# Mutating an antibody Fv against Tepidimonas chorismate mutase

Target, chorismate mutase from Tepidimonas: MAATPQPADALPRTMSEVRQRVDALDRALVPLLVQRAHCMHDAARIKQHAHEVRDEARIEAVVHHVRALAVQHGGDADFMETLYRAMMDCFIAYEARLFAQRSRTATDLERP

Starting Fv, numbered sequentially along each chain: VH: EVQLLQSGAELVRPGALVKLSCKASGFTIINSMMHWVKQRPEQGLEWFGWILPSEEAIIYDPKFQGKASITADTSSNTAYLQLSSLTSEDTAVYYCAGGQNNSTSMEYWGQGTSVTVSS VL: DVLMTQTPLSLPVSLGDQASISCRSSQSLTNLLGDSYLEWYLQKPGQSPKLLIYKASNRASGVPDRFSGSGSGTDFTLKISRVEAEDLGVYYCFQLRTEPKTFGGGTKLEIK

The predicted pose of the binder on its target:
């Protein structure tokens, strides 16, 4: 039913073809990462305290899920975990910056 | 007061199966990462795995996968460790440990359950 | 698996002395944000282990300030500025950056 492209017929023969495939994948990935980043805006707005920005148990649960997804799609779970931990570190830092900016903006607006 | 109360000592024969319990009070385990840790006589600590019930996630050290089964019953606020096909190498004290909300650290420990496997 | 090597294996001290315990990991425990996923535990004779230090340098609740943790990457140290009788027992480092999570072999702190 749902199938990946046929391996032999779909394999690239040149680095130009590889780069074109990577570019196409990036065009699909970046919008999804932007949507994920928008969730960080929502999380920063909802959270009351800076210490809530990093949820260690949730990070471990996401890694567990991502490893399973990697295997399900024929990927390398160890590689995907490494990538996802780095990505989540970046998103958490982004959320923390947004949290701090909202706090400073609120303080500025309270000036008489 | 936070407490983890583990089931009593077990004296069992090789090849048997045993199920150890760890009942939490003072917090609910649904949002707690609950770990299991083994300590053989006169030896160090060895991590077995964790369960996080709210995420329905379980991780084992591969060395114990198939030997150990970690479960939780959120309605009784109890975590379990089941050990199968017991050998003398399984003679040890088994600890449960966990933390409150968002922690992956072992902030609270049970008193340990001694399992003795003898022929 | 991440190998955790503690030194020394046994550390005899006099009460009031400073004690220093080393833990080395076979790979970095520090993420891109500089958080080190290294903990220290104390197991007193006949007791369950007790968390002393998390994220390499933060004291757990109720832990006296004579305990301090330091280090990053692959090298970590636990120091006790003035050893008291209640500090005797076996100290373990524990890494929780990479599955499976692993303990060091232990360092026994004992009176000369």
């Amino acid at each position: 039913m749902a199938a990946t492209p046929q391996p032999a017929d779909a394999l690239p023969r040149t680095m130009s073809e590889v780069r074109q495939r990577v570019d196409a994948l990036d065009r699909a990935l970046v919008p999804l990462l932007v949507q994920r980043a928008h969730c960080m805006h929502d999380a920063a707005r909802i959270k009351q305290h800076a210490h809530e920005v990093r949820d260690e148990a949730r990070i471990e649960a996401v890694v567990h899920h991502v490893r399973a997804l990697a295997v399900q799609h024929g990927g390398d779970a160890d590689f995907m975990e490494t990538l996802y931990r780095a990505m989540m570190d970046c998103f958490i830092a982004y959320e923390a910056r947004l949290f701090a900016q909202r706090s400073r903006t609120a303080t500025d607006l309270e000036r008489p | 007061e936070v407490q983890l109360l583990q089931s009593g000592a077990e004296l069992v024969r090789p090849g048997a199966l045993v199920k150890l319990s760890c009942k939490a009070s003072g917090f609910t385990i649904i949002n707690s990462m609950m770990h299991w840790v083994k300590q053989r006589p006169e030896q160090g600590l060895e991590w077995f795995g964790w369960i996080l019930p709210s995420e329905e996630a379980i991780i084992y050290d591969p060395k114990f996968q198939g030997k150990a089964s970690i479960t939780a019953d959120t309605s009784s606020n109890t975590a379990y460790l089941q050990l199968s096909s017991l050998t003398s190498e399984d003679t040890a004290v088994y600890y449960c440990a966990g933390g409150q909300n968002n922690s992956t650290s072992m902030e609270y420990w049970g008193q340990g359950t001694s399992v003795t496997v003898s022929s | 698996d991440v190998l955790m090597t503690q030194t020394p294996l046994s550390l005899p001290v006099s009460l009031g002395d400073q004690a220093s315990i080393s833990c080395r990991s076979s790979q970095s425990l520090t993420n891109l944000l500089g958080d080190s996923y290294l903990e220290w535990y104390l197991q007193k004779p006949g007791q369950s282990p007790k968390l002393l230090i998390y994220k390499a340098s933060n004291r757990a609740s109720g832990v006296p300030d004579r305990f301090s943790g330091s280090g990053s990457g692959t090298d970590f140290t636990l120091k006790i500025s003035r050893v008291e009788a209640e500090d005797l027992g076996v100290y373990y480092c524990f890494q929780l950056r990479t599955e499976p999570k692993t303990f060091g072999g232990g360092t026994k702190l004992e009176i000369k």

Every structure and every effect on binding described here was a computational prediction rather than a measurement.

## VL p.Asp35Gly

The call for VL p.Asp35Gly was weaker predicted binding than the parent, at this point the starting Fv. VL Asp35, in CDR-L1, had formed a salt bridge with Arg54 in a target loop. The mutant could not be placed confidently on the target, so its contacts were unknown. Glycine has no charge and makes a loop more flexible, and either change may have been costly. The parent was kept.

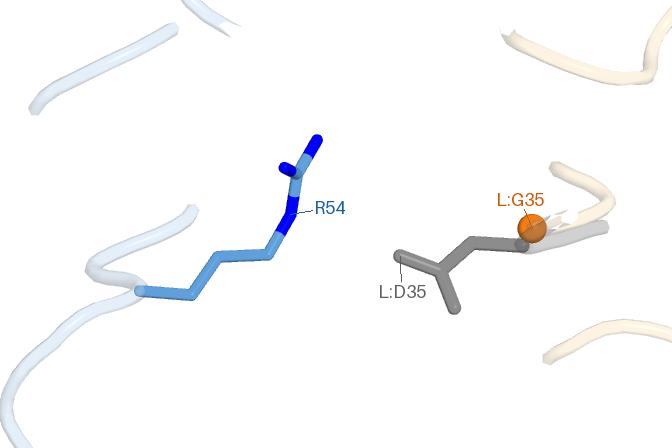
VL p.Asp35Gly beside target Arg54, with the old side chain in gray, the new residue in orange and the target in blue. Throughout, dashed lines are the polar contacts of just the one model drawn; the text counts only contacts that most of the models share.

## VL p.Leu32Val

VL p.Leu32Val probably left the Fv binding less tightly, according to the prediction. VL Leu32, also in CDR-L1, had rested against Ala86 on a target helix. No reliable complex emerged for the mutant. Valine is hydrophobic too, but it is shorter and branches nearer the backbone, so it may have failed to reach the small alanine side chain. Leucine stayed.

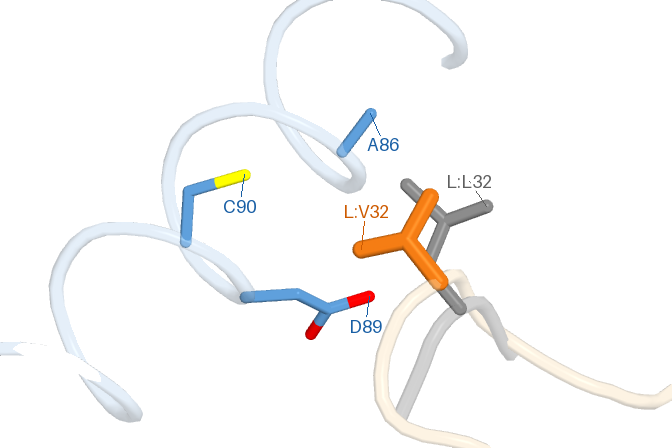
VL p.Leu32Val with target Ala86, Asp89 and Cys90.

## VH p.Thr104Val and VL p.Tyr37Phe

Taken together, VH p.Thr104Val and VL p.Tyr37Phe were predicted to disfavor binding. VH Thr104 in CDR-H3 had lain against target Glu56 and Ala57, while VL Tyr37 in CDR-L1 had hydrogen-bonded to target Arg54 and Glu56 and leaned on the latter. The mutant's position was uncertain. Both mutations removed a hydroxyl while roughly preserving shape, which plausibly suited this charged patch poorly. Their effects could not be separated, and neither was retained.

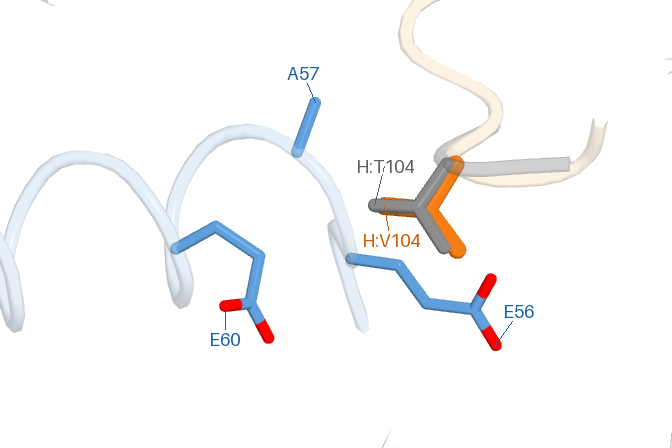
VH p.Thr104Val with target Glu56, Ala57 and Glu60.

## VH p.Thr104Lys and VL p.Leu33Asn

The mutant carrying VH p.Thr104Lys and VL p.Leu33Asn was classed as roughly neutral for predicted affinity. Lysine put a positive charge where threonine had touched target Glu56 and Ala57. In CDR-L1, polar asparagine replaced a leucine that had packed against target Asp89. Without a dependable model of the complex, two harmless mutations could not be told from a gain that canceled a loss. The parent stood.

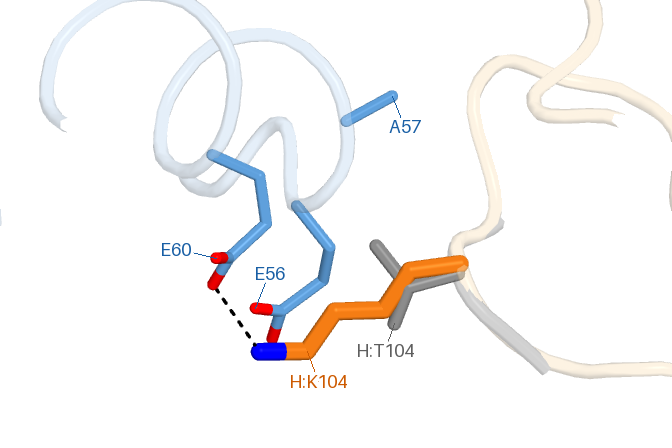
VH p.Thr104Lys, from the mutant that also carried VL p.Leu33Asn, with target Glu56, Ala57 and Glu60.

## VH p.Ser54Lys and VH p.Thr104Lys

After VH p.Ser54Lys and VH p.Thr104Lys, the Fv was expected to bind much as before. VH Ser54, in CDR-H2, had made no consistent contact with the target, whereas VH Thr104 had sat by the acidic target Glu56. Neither lysine could be located with confidence. Two added positive charges thus brought no evident benefit in this background, and the pair was set aside.

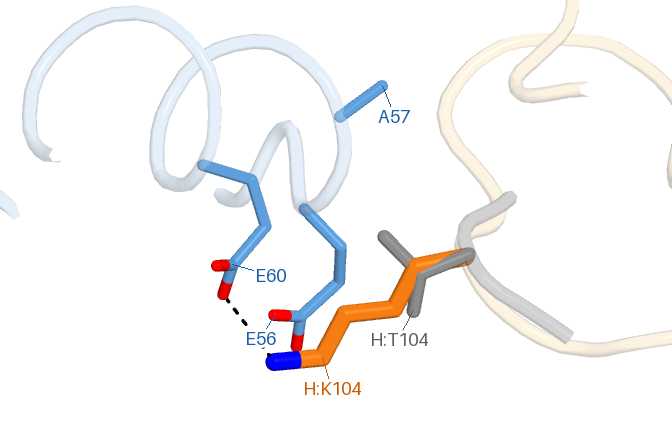
VH p.Thr104Lys, from the mutant that also carried VH p.Ser54Lys, with target Glu56, Ala57 and Glu60.

## VH p.Ile58Thr

VH p.Ile58Thr made little difference to modelled binding. VH Ile58, in CDR-H2, had only grazed target His64. The mutant's binding mode was unresolved, but a residue so marginal to the interface could plausibly become smaller and more polar at little cost. Isoleucine remained.

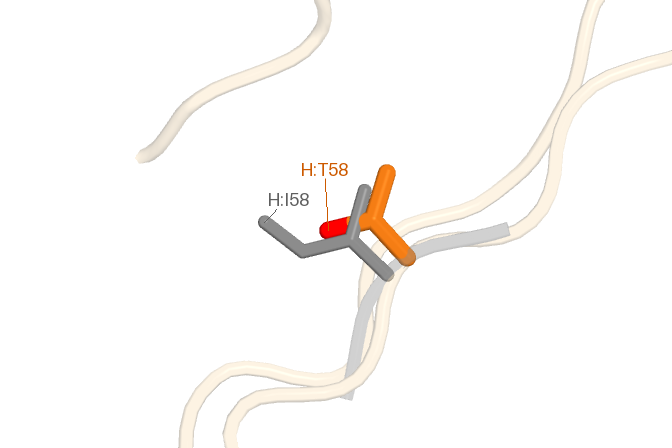
VH p.Ile58Thr, with no target residue near enough to be drawn.

## VH p.Ile58Leu and VL p.Asn31Gln

For VH p.Ile58Leu with VL p.Asn31Gln, the computed call was weakened binding. The first mutation rearranged a hydrophobic side chain at the fringe, near target His64. The second lengthened a CDR-L1 amide that had fitted against target Asp89. The mutant settled into no trustworthy arrangement. Since VH position 58 had tolerated threonine, the longer glutamine was the likelier cause, although it was not tested alone. Both mutations were dropped.

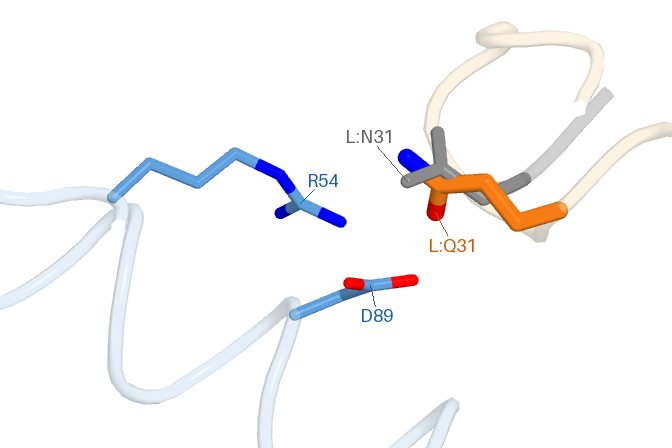
VL p.Asn31Gln with target Arg54 and Asp89.

## VL p.Tyr37Thr

VL p.Tyr37Thr probably loosened the Fv's hold on the target, as modelled. The tyrosine had supplied hydrogen bonds to target Arg54 and Glu56, plus packing against Glu56, and the mutant gave no clear docking geometry. Threonine has a hydroxyl but holds it far closer to the backbone. Together with the earlier phenylalanine-containing mutant, this suggested that the site needed a hydroxyl presented at the end of a ring. Tyrosine was kept.

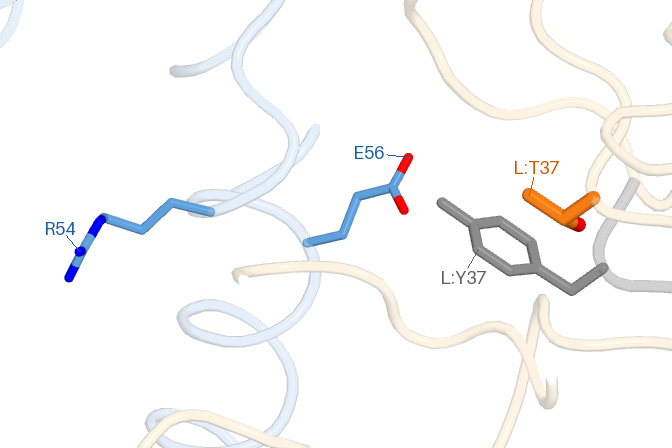
VL p.Tyr37Thr with target Arg54 and Glu56.

## VH p.Met33Trp and VH p.Ile58Leu

In combination, VH p.Met33Trp and VH p.Ile58Leu appeared neutral for predicted binding. VH Met33, in CDR-H1, had touched target Glu60. The larger tryptophan covered target Ala57, Glu60 and Ala61 and hydrogen-bonded to the backbone of Ala57, while VH Leu58 brushed target His64 as isoleucine had.

However, VH Leu52 and VH Thr104 both lost their packing against target Ala57. The indole seemed to take over surface that its neighbors had already covered, which would explain why new contacts brought no net gain. The parent was unchanged.

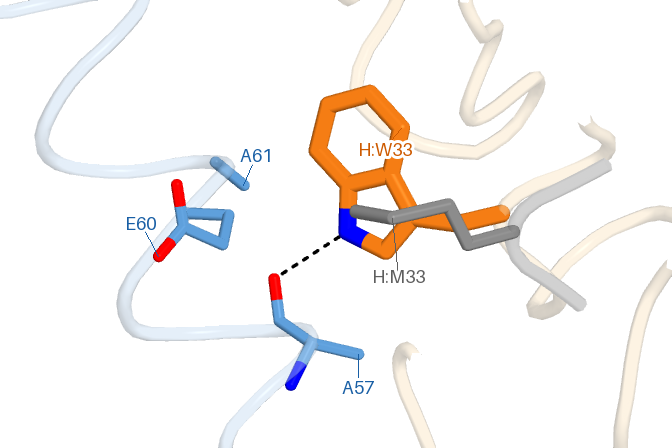
VH p.Met33Trp with target Ala57, Glu60 and Ala61.

## VH p.Glu55Arg

VH p.Glu55Arg was classed as affinity-reducing in the prediction. VH Glu55, in CDR-H2, had formed a salt bridge with target Arg58 and packed against target Ala61. The mutant could not be positioned reliably, but reversing the charge would be expected to replace an attraction with repulsion between two arginines. Glutamate stayed.

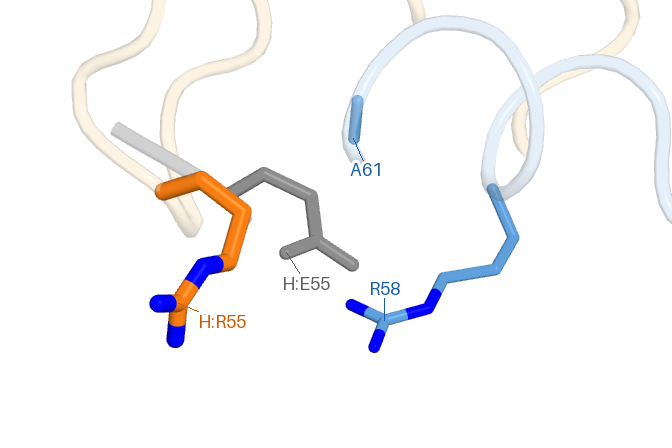
VH p.Glu55Arg, laid onto the parent's pose, with target Arg58 and Ala61.

## VH p.Ala57Glu and VL p.Asn31Asp

After VH p.Ala57Glu and VL p.Asn31Asp, the Fv was predicted to bind more loosely. VH Ala57, in CDR-H2, had nestled against target His64, and VL Asn31 against target Asp89. No convincing complex was obtained. Glutamate may have crowded the histidine, and aspartate may have been repelled by Asp89. Both mutants that altered VL Asn31 had now fared worse, though each carried a second mutation. This pair was discarded.

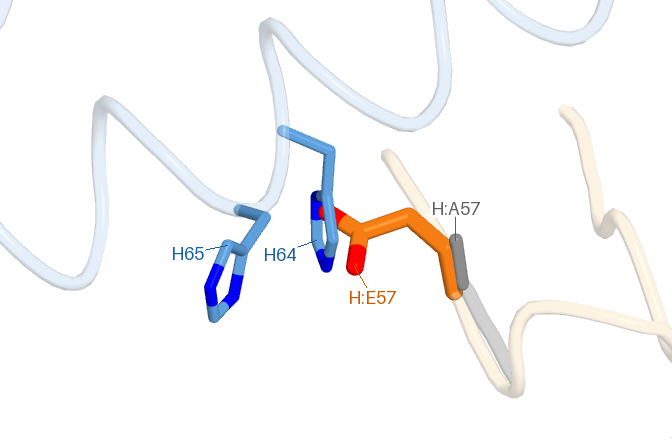
VH p.Ala57Glu, laid onto the parent's pose, with target His64 and His65.

## VH p.Thr104Lys and VL p.Pro100Arg

VH p.Thr104Lys with VL p.Pro100Arg made the Fv bind far better in the prediction. Where threonine had packed against target Glu56 and Ala57, VH Lys104 lay along target Glu56 and Glu60 and formed salt bridges with both, although it also approached the positive target Arg85. At VL position 100, in CDR-L3, neither proline nor arginine contacted the target consistently.

The neighboring VL Glu99 did change partners. It lost an unfavorable proximity to target Glu60 and gained packing and a salt bridge with target Arg67. Elsewhere, VH Met33 picked up target Ala57, and VH Ala57 lost target His64. Proline restricts the backbone, so replacing it may have let CDR-L3 adopt a better shape. This mutant alone could not apportion the credit, and it became the parent with both mutations.

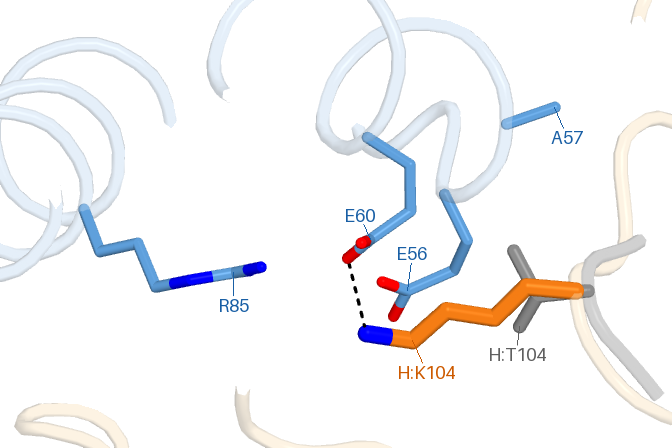
VH p.Thr104Lys with target Glu56, Ala57, Glu60 and Arg85.

## VH p.Lys104Thr

The call for the reversion VH p.Lys104Thr was predicted binding about equal to the new parent's. Threonine kept the packing against target Glu56, but both salt bridges disappeared, as did the contact with target Glu60 and the like-charge approach to target Arg85.

This mutant differed from the starting Fv only by VL p.Pro100Arg, so that mutation appeared to account for most of the preceding gain. The lysine's salt bridges may have been offset by nearby Arg85 and by the cost of shedding water. That also fitted the two earlier neutral mutants containing it. The parent, with VH Lys104, was retained.

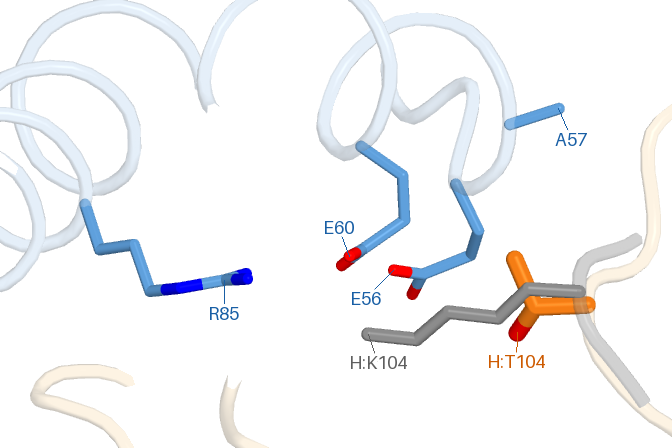
VH p.Lys104Thr with target Glu56, Ala57, Glu60 and Arg85.

## VH p.Ser54Lys

VH p.Ser54Lys probably left the Fv binding more tightly, by the computed comparison. Like serine, the lysine had no lasting contact with the target, but other contacts shifted. VH Met33 moved from target Glu60 to Glu56, VH Leu52 gained target Glu60, and VH Glu55 drew near the like-charged target Asp55. VH Asn102 lost its backbone hydrogen bond to target Ala57, and VL Leu33 lost target Asp89.

These exchanges did not clearly explain the improvement. The same two VH lysines had been neutral alongside VL Pro100, so the benefit seemed to depend on the altered CDR-L3. The mutation was carried forward.

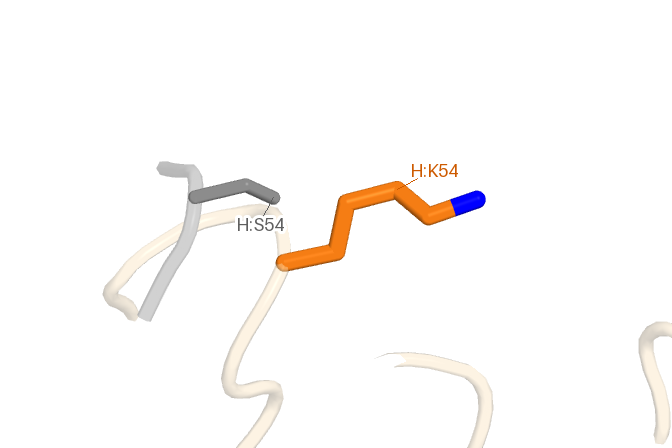
VH p.Ser54Lys, with no target residue within drawing range.

## The resulting Fv

The best design combined VH p.Ser54Lys, VH p.Thr104Lys and VL p.Pro100Arg. Its predicted binding was far better than that of the starting Fv, and its interface was modelled with moderate confidence.

Final sequence: VH: EVQLLQSGAELVRPGALVKLSCKASGFTIINSMMHWVKQRPEQGLEWFGWILPKEEAIIYDPKFQGKASITADTSSNTAYLQLSSLTSEDTAVYYCAGGQNNSKSMEYWGQGTSVTVSS VL: DVLMTQTPLSLPVSLGDQASISCRSSQSLTNLLGDSYLEWYLQKPGQSPKLLIYKASNRASGVPDRFSGSGSGTDFTLKISRVEAEDLGVYYCFQLRTERKTFGGGTKLEIK

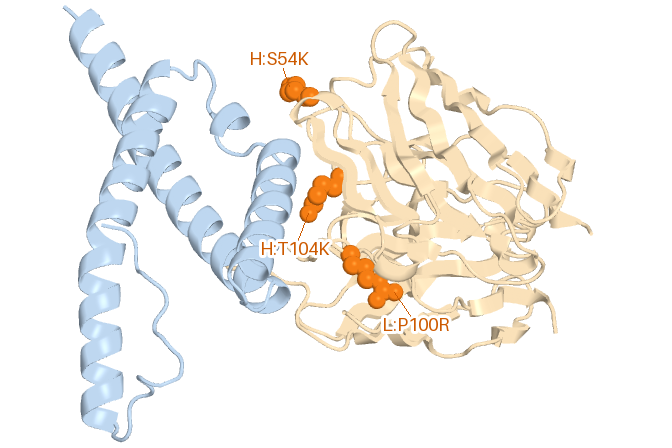
The whole final complex, with the target in pale blue, the Fv in pale orange and the side chains that differ from the start as orange spheres.

## What the target wanted from a binder

The predictions favored hydrophobic packing against the target helix, surrounded by matched charges. VH Met33, Trp50, Leu52 and Ile59 covered target Glu56, Ala57, Glu60 and His64. Acidic VH Glu55 and VL Glu99 paired with target Arg58 and Arg67, while basic VL Lys101 and VH Lys104 met target Glu60, although threonine served about as well at VH position 104. VL Tyr37 and VH Asn102 supplied hydrogen bonds to target Arg54 and Glu56. VL Leu32 reached target Ala86 and Asp89, and the backbone of VL Arg97 bonded to target Arg85.

The favored mutations, arginine in place of VL Pro100 and then lysine at VH position 54, made no steady contact themselves and apparently acted indirectly. In the starting background, the predictions argued against shortening VL Leu32 or Tyr37, reversing the charge of VH Glu55, or replacing VL Asp35 with glycine, although that aspartate's salt bridge was absent from the final model. More tentatively, they discouraged altering VL Asn31. Extra bulk at VH position 33 and changes at the peripheral VH position 58 offered no predicted gain.